The starting design is a nanobody that sits against a helical stretch near the end of its target, a LuxR-family bacterial regulatory protein from Enhygromyxa salina.

Target: MRTGELIKRLVDSLERAFRLGEYELQVVHHVLFGRSCGAIAWRLGIRETTVHKHLHRLFAKTRCDSRRELYDLALRLAARDEIVGSFGRTAAA

Starting nanobody: EVQLVESGGGLVQAGESLRLSCAASGSLFGLVAMGWYRQPPGKQREGVAAILEGGIILYAESVKGRFAISKANAKNTVYLQMNSLRPEDTAVYYCKVQLVTGAYWGQGTQVTVSS

In silico complex, binder last:
Amino acid sequence: MRTGELIKRLVDSLERAFRLGEYELQVVHHVLFGRSCGAIAWRLGIRETTVHKHLHRLFAKTRCDSRRELYDLALRLAARDEIVGSFGRTAAA
Amino acid sequence: EVQLVESGGGLVQAGESLRLSCAASGSLFGLVAMGWYRQPPGKQREGVAAILEGGIILYAESVKGRFAISKANAKNTVYLQMNSLRPEDTAVYYCKVQLVTGAYWGQGTQVTVSS
């Protein structure tokens, strides 16, 4: 599985589990990709302090203390979603 | 690396029962789920039953009330009790162990239910 495909699945699973808002969604892809707050700020055209605020909200919503914990949580959720999806293909769009 | 040992398949008549077992060994760090899938003749593989971390149990609608999944945690072994078997339950049954890092599949065991 290509890295971009994995990251999209991880984001989808986090969004499904936590109902992430627009600002958390803006940063979560980059965080899982491993980008620094400075790199995220540059890519989004926003201040680094704003990235830190979004990251803090993301961690609060997901109850994680670190990027590593967030990544590990996303992996568990994506694996669980794949299993659930295999049990009722008629329920999937 | 995970090794799976499956047993319990065979040929039975409709209405009879079978019990499948799957013992998992090796590195089980990050275990998310253990369960059973089946591939009927000419059809795609489908989920039958699974036990997820936290104790949540899933069943395919077609087997609810007839099949029961259980797990012996100390042995990392999952069981599928299949009661009131029907010809449409005929399939190759696969044990699956899902870790965060990937999935492991058993070799498959044939279950054939004759009328």
């Amino acid at each position: 599985m290509r890295t971009g495909e994995l990251i999209k699945r991880l984001v989808d699973s986090l969004e499904r589990a936590f109902r992430l808002g627009e600002y958390e969604l803006q940063v979560v892809h980059h965080v899982l990709f491993g980008r620094s707050c400075g790199a995220i700020a540059w890519r989004l055209g926003i201040r680094e302090t704003t990235v830190h605020k979004h990251l803090h909200r993301l961690f609060a919503k997901t109850r994680c203390d670190s990027r590593r914990e967030l990544y590990d949580l996303a992996l568990r959720l994506a694996a669980r979603d794949e299993i659930v999806g295999s049990f009722g293909r008629t329920a999937a769009a | 690396e995970v090794q799976l040992v499956e047993s319990g398949g065979g040929l039975v008549q409709a209405g009879e029962s079978l019990r499948l077992s799957c013992a998992a060994s090796g590195s089980l760090f990050g275990l998310v789920a253990m369960g059973w899938y089946r591939q009927p003749p000419g059809k795609q593989r489908e989920g039958v039953a699974a036990i997820l971390e936290g104790g949540i149990i899933l069943y395919a609608e077609s087997v609810k009330g007839r099949f029961a999944i259980s797990k012996a945690n100390a042995k990392n072994t999952v069981y599928l009790q299949m009661n009131s078997l029907r010809p449409e339950d005929t399939a190759v049954y696969y044990c699956k162990v899902q870790l965060v890092t990937g999935a492991y599949w058993g070799q498959g065991t044939q279950v054939t239910v004759s009328s």

Residues are numbered sequentially along each chain, without an antibody numbering scheme. All structures and outcomes here come from computation, not experiment.

In CDR1, Val32 rests on target Ala79 and Arg80, and Ala33 on Ile83. In CDR2, Ala50 meets target Phe87, Leu52 meets Arg80, Leu58 covers Val84 and Phe87, and Glu53 forms a salt bridge with Arg76. CDR3 places Gln98 against target Ile83 and Val100 against Arg76, while framework Tyr37 hydrogen-bonds to target Ser86.

Each step mutates the nanobody and is compared with the reference, the best design so far, which stays unless a step improves on it.

Does tryptophan in place of Ile56 help or harm binding?

Prediction: Neither, really. This CDR2 isoleucine only grazes target Arg80, and tryptophan finds no lasting contact, so the position seems to contribute little. Elsewhere, nanobody Lys96 gains contact with target Ile83.

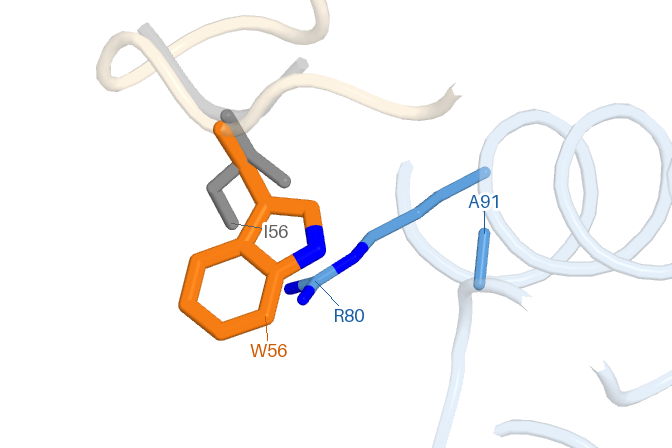
Tryptophan in place of Ile56 near target Arg80 and Ala91, with the old side chain gray, the new one orange and target residues blue. These views use one predicted model apiece and draw its polar contacts as dashes; the text follows the consensus of the predictions, so the two can differ.

Is serine in place of Val100 expected to enhance or reduce affinity?

Prediction: Expected to enhance it. Valine touches target Arg76, whereas serine fits against both Leu75 and Arg76. A small polar group may sit more comfortably here, enough to outweigh the loss of nanobody Glu53's salt bridge. Ser100 joins the reference.

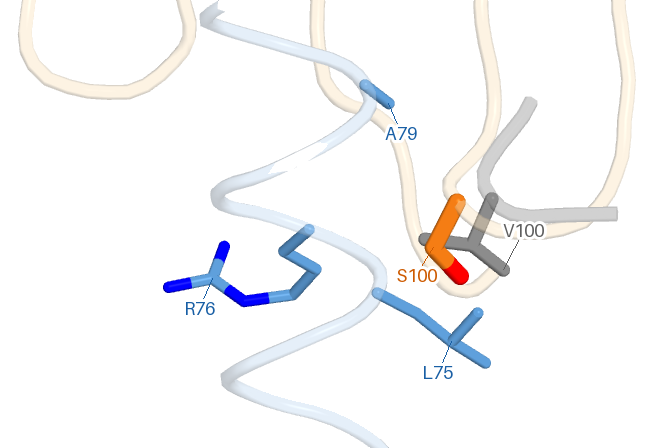
Serine in place of Val100, with target Leu75, Arg76 and Ala79.

How should histidine in place of Val32 compare with the reference?

Prediction: Likely much impaired. Valine nestles among target Arg76, Ala79 and Arg80, and with histidine no reliable binding arrangement emerges. The larger, more polar ring probably does not fit.

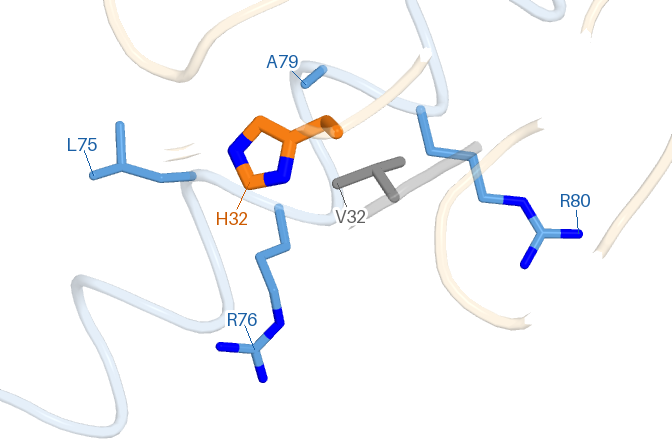
Histidine in place of Val32, with target Leu75, Arg76, Ala79 and Arg80.

Does arginine in place of Tyr59 help or harm binding?

Prediction: It makes little difference. This CDR2 tyrosine just brushes target Phe87. Arginine makes a backbone hydrogen bond to target Thr90, with no evident benefit.

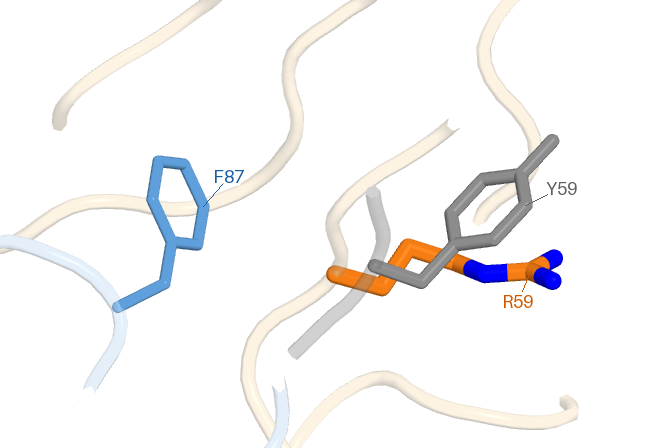
Arginine in place of Tyr59, with target Phe87.

Should affinity rise or fall with glycine in place of both Leu52 and Leu58, valine in place of Ile56 and tryptophan in place of Tyr59?

Prediction: Expected to fall sharply, with no dependable placement on the target. The leucines cover target Arg80, Ile83, Val84 and Phe87 in the reference. Removing their side chains plausibly strips away hydrophobic contact, though no mutation is tested alone.

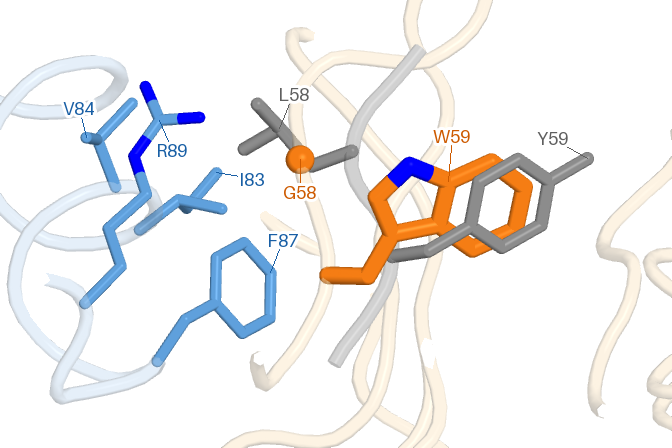
Glycine in place of Leu58 and tryptophan in place of Tyr59, with target Ile83, Val84, Phe87 and Arg89.

What is the expected outcome of glutamate in place of Leu52, glutamine in place of Tyr59, methionine in place of Leu99 and threonine in place of Ser100?

Prediction: Binding is likely far weaker. Glu52 forms a salt bridge with target Arg80 but loses leucine's contact with Ile83. Gln59 and Met99 remain marginal, and Thr100 keeps serine's partners. Nanobody Tyr37 and Glu61 gain contact with target Ser86 and Thr90, respectively. The lost hydrophobic packing is one possible cause.

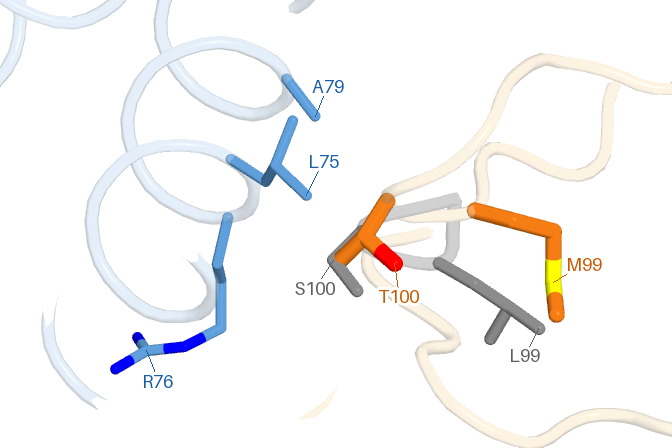
Threonine in place of Ser100 and methionine in place of Leu99, with target Leu75, Arg76 and Ala79.

Does glycine in place of Lys96 help or harm binding?

Prediction: It harms. This CDR3 lysine lies against target Ile83, probably through its hydrocarbon stem, and glycine has no side chain to fill that space.

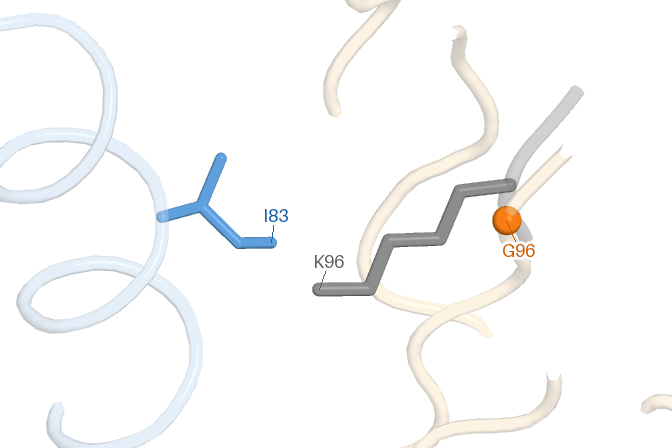
Glycine in place of Lys96, with target Ile83.

Are glutamine in place of Ala33, serine in place of Leu52, isoleucine in place of Glu53 and threonine in place of Ser100 expected to enhance or reduce affinity?

Prediction: Expected to reduce it greatly, leaving the binding arrangement uncertain. Ala33 and Leu52 both meet target Ile83 in the reference, and polar replacements may suit that hydrophobic residue poorly. The four effects cannot be separated.

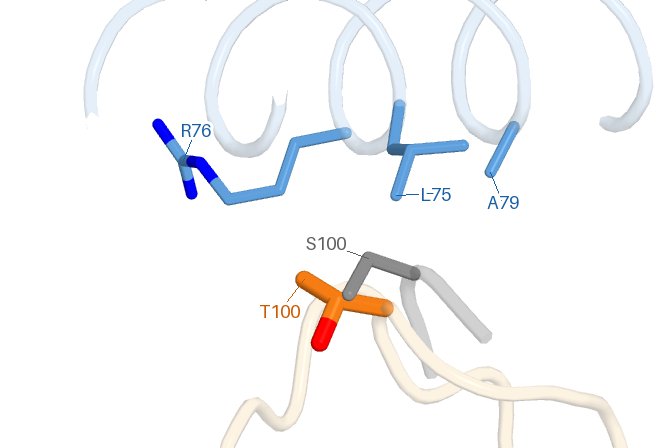
Threonine in place of Ser100, with target Leu75, Arg76 and Ala79, the variant overlaid on the reference's pose.

How should phenylalanine in place of Ser100 compare with the reference?

Prediction: Likely impaired. Both residues touch target Leu75 and Arg76, so the contacts alone do not explain it. The ring may simply be too bulky.

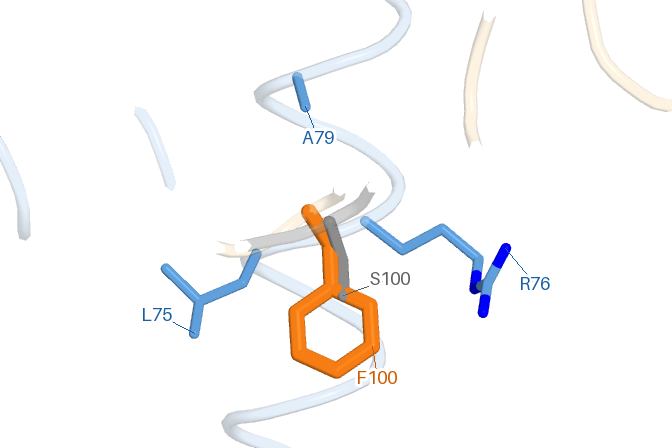
Phenylalanine in place of Ser100, with target Leu75, Arg76 and Ala79.

Is binding helped or harmed by serine in place of Leu31, methionine in place of Val32, phenylalanine in place of Leu58 and glutamate in place of Ser100?

Prediction: Badly harmed, and no convincing complex emerges. Leu31 has no lasting target contact, but the other three mutations enlarge residues that already lie against the helix. Crowding is a reasonable guess.

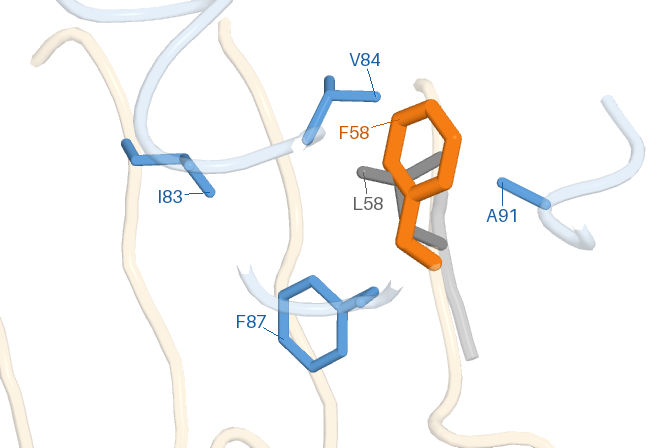
Phenylalanine in place of Leu58, with target Ile83, Val84, Phe87 and Ala91.

Is arginine in place of Gln98 expected to enhance or reduce affinity?

Prediction: Expected to enhance it. Arginine keeps glutamine's contacts with target Ala79 and Ile83 and adds a salt bridge to Glu82. Nanobody Lys96 now pairs with Glu82 too, and Tyr37 rests on target Ser86. Adding a complementary charge without sacrificing packing probably explains the gain. Arg98 is carried forward.

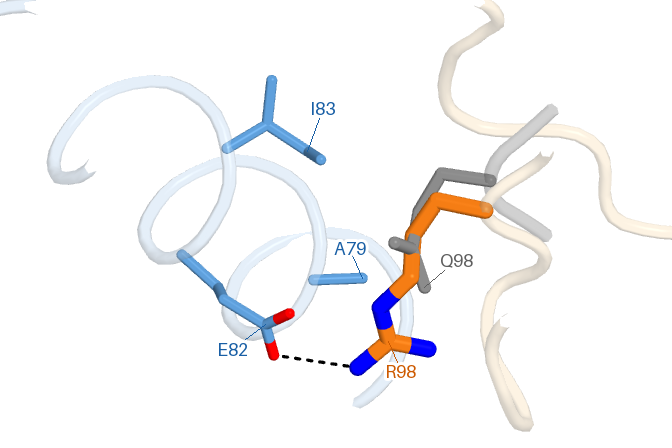
Arginine in place of Gln98, with target Ala79, Glu82 and Ile83.

What is the expected outcome of glutamate in place of Phe29, threonine in place of Ile56, aspartate in place of Tyr59 and alanine in place of Gly102?

Prediction: Binding is likely improved. Asp59 trades a glancing touch on target Phe87 for a backbone hydrogen bond to Arg89, whose charge it may also complement. The other three make no lasting target contact, but credit cannot be assigned to any one mutation. All four enter the reference.

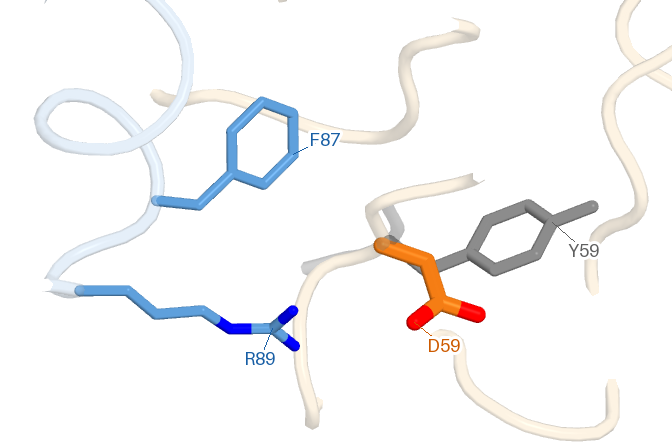
Aspartate in place of Tyr59, with target Phe87 and Arg89.

Do glutamate in place of Leu52, valine in place of Leu58, methionine in place of Leu99 and isoleucine in place of Ser100 help or harm binding?

Prediction: They harm it severely. Glu52 again pairs with target Arg80 and loses Ile83, as does nanobody Lys96 its own Ile83 contact. The shorter Val58 keeps target Phe87 but loses Val84. Positions 99 and 100 keep their partners, so thinner hydrophobic packing seems a likely cause.

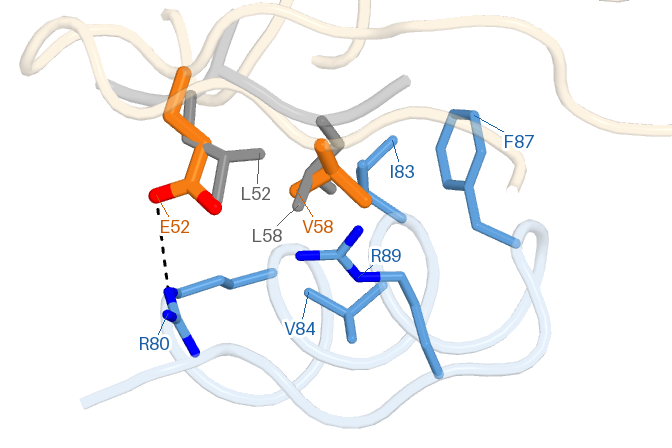
Valine in place of Leu58 and glutamate in place of Leu52, with target Arg80, Ile83, Val84, Phe87 and Arg89.

Should affinity rise or fall with serine in place of both Ala33 and Arg98, leucine in place of Thr56 and alanine in place of Ser100?

Prediction: Expected to fall steeply. Ser98 only skims target Ile83, and both salt bridges to Glu82 vanish, along with nanobody Lys96's packing. These losses probably outweigh nanobody Val32's new contact with Ile83. Ser33 and Ala100 keep the earlier contacts, and Leu56 merely grazes target Arg80.

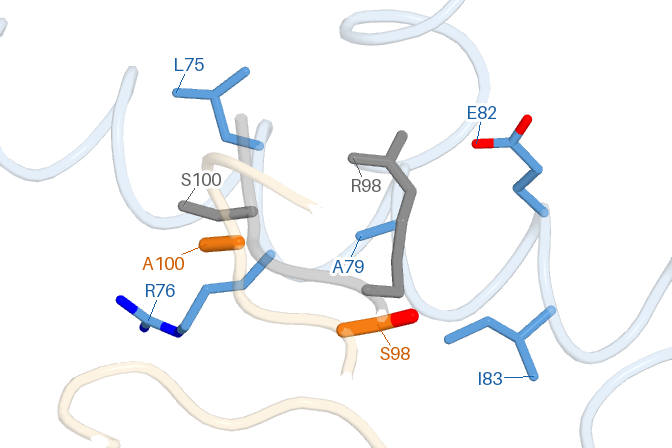
Alanine in place of Ser100 and serine in place of Arg98, with target Leu75, Arg76, Ala79, Glu82 and Ile83.

How should tyrosine in place of both Val32 and Leu52, valine in place of Thr56 and methionine in place of Leu58 compare with the reference?

Prediction: Likely far worse, with no trustworthy binding arrangement. Two large rings replace aliphatic residues that lie against target Arg80 and its neighbors, which may overcrowd the interface, though the individual effects are unknown.

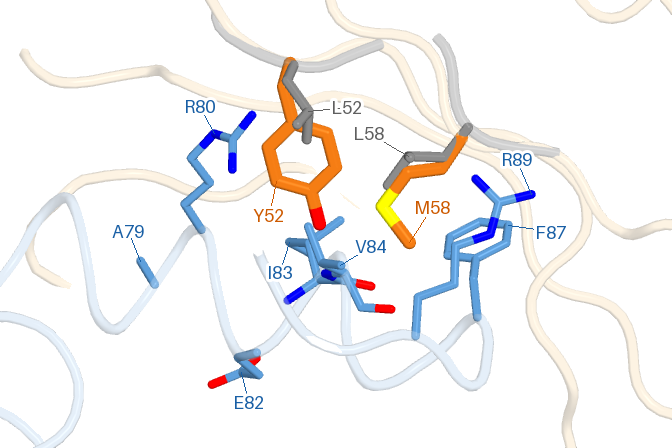
Methionine in place of Leu58 and tyrosine in place of Leu52, overlaid on the reference's pose, with target residues including Arg80, Ile83, Val84 and Phe87.

Does methionine in place of Ala33 help or harm binding?

Prediction: It harms. Methionine still touches target Ile83, but nanobody Lys96 loses its salt bridge to Glu82, perhaps because the longer side chain disturbs its surroundings.

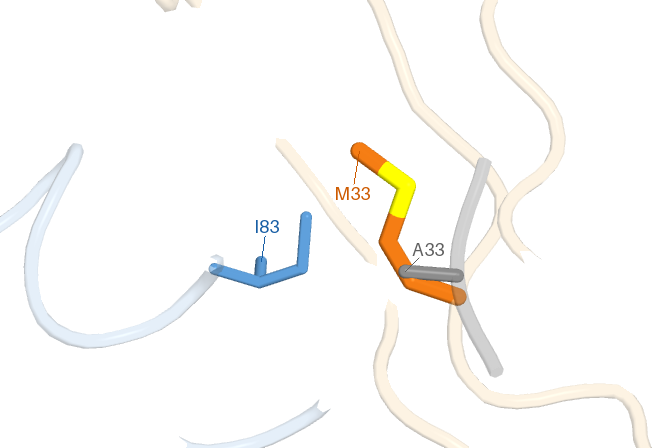
Methionine in place of Ala33, with target Ile83.

The best design overall carries Glu29, Thr56, Asp59, Arg98, Ser100 and Ala102. It is predicted to bind far better than the start, with moderate confidence in the modelled interface, where nanobody Lys64 lies close to the like-charged target Arg89.

Final nanobody: EVQLVESGGGLVQAGESLRLSCAASGSLEGLVAMGWYRQPPGKQREGVAAILEGGTILDAESVKGRFAISKANAKNTVYLQMNSLRPEDTAVYYCKVRLSTAAYWGQGTQVTVSS

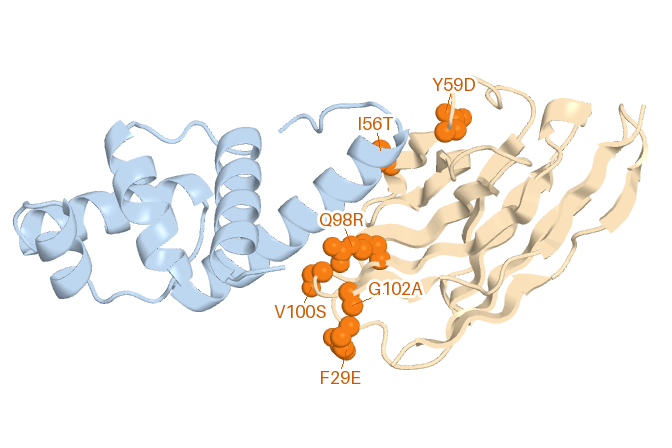
The final complex, with the target pale blue, the nanobody pale orange and side chains that differ from the start as orange spheres.

For this target, the predictions favor close hydrophobic packing on Ala79, Arg80, Ile83, Val84 and Phe87, supplied by the nanobody's compact Val32 and Ala33, together with Ala50, Leu52 and Leu58, while Tyr37 hydrogen-bonds to target Ser86. They favor long, positive side chains at nanobody positions 96 and 98, which lie against target Ile83 and pair with Glu82, and a small serine at 100 beside target Leu75 and Arg76. Positions 56 and 59 appear more tolerant, with Asp59 supported only as part of a group. The predictions discourage added bulk at 32, 33 or 100 and loss of the side chain at 96. On the evidence of combined mutations alone, they also discourage shortening Arg98 or replacing either leucine, even to gain a salt bridge with target Arg80.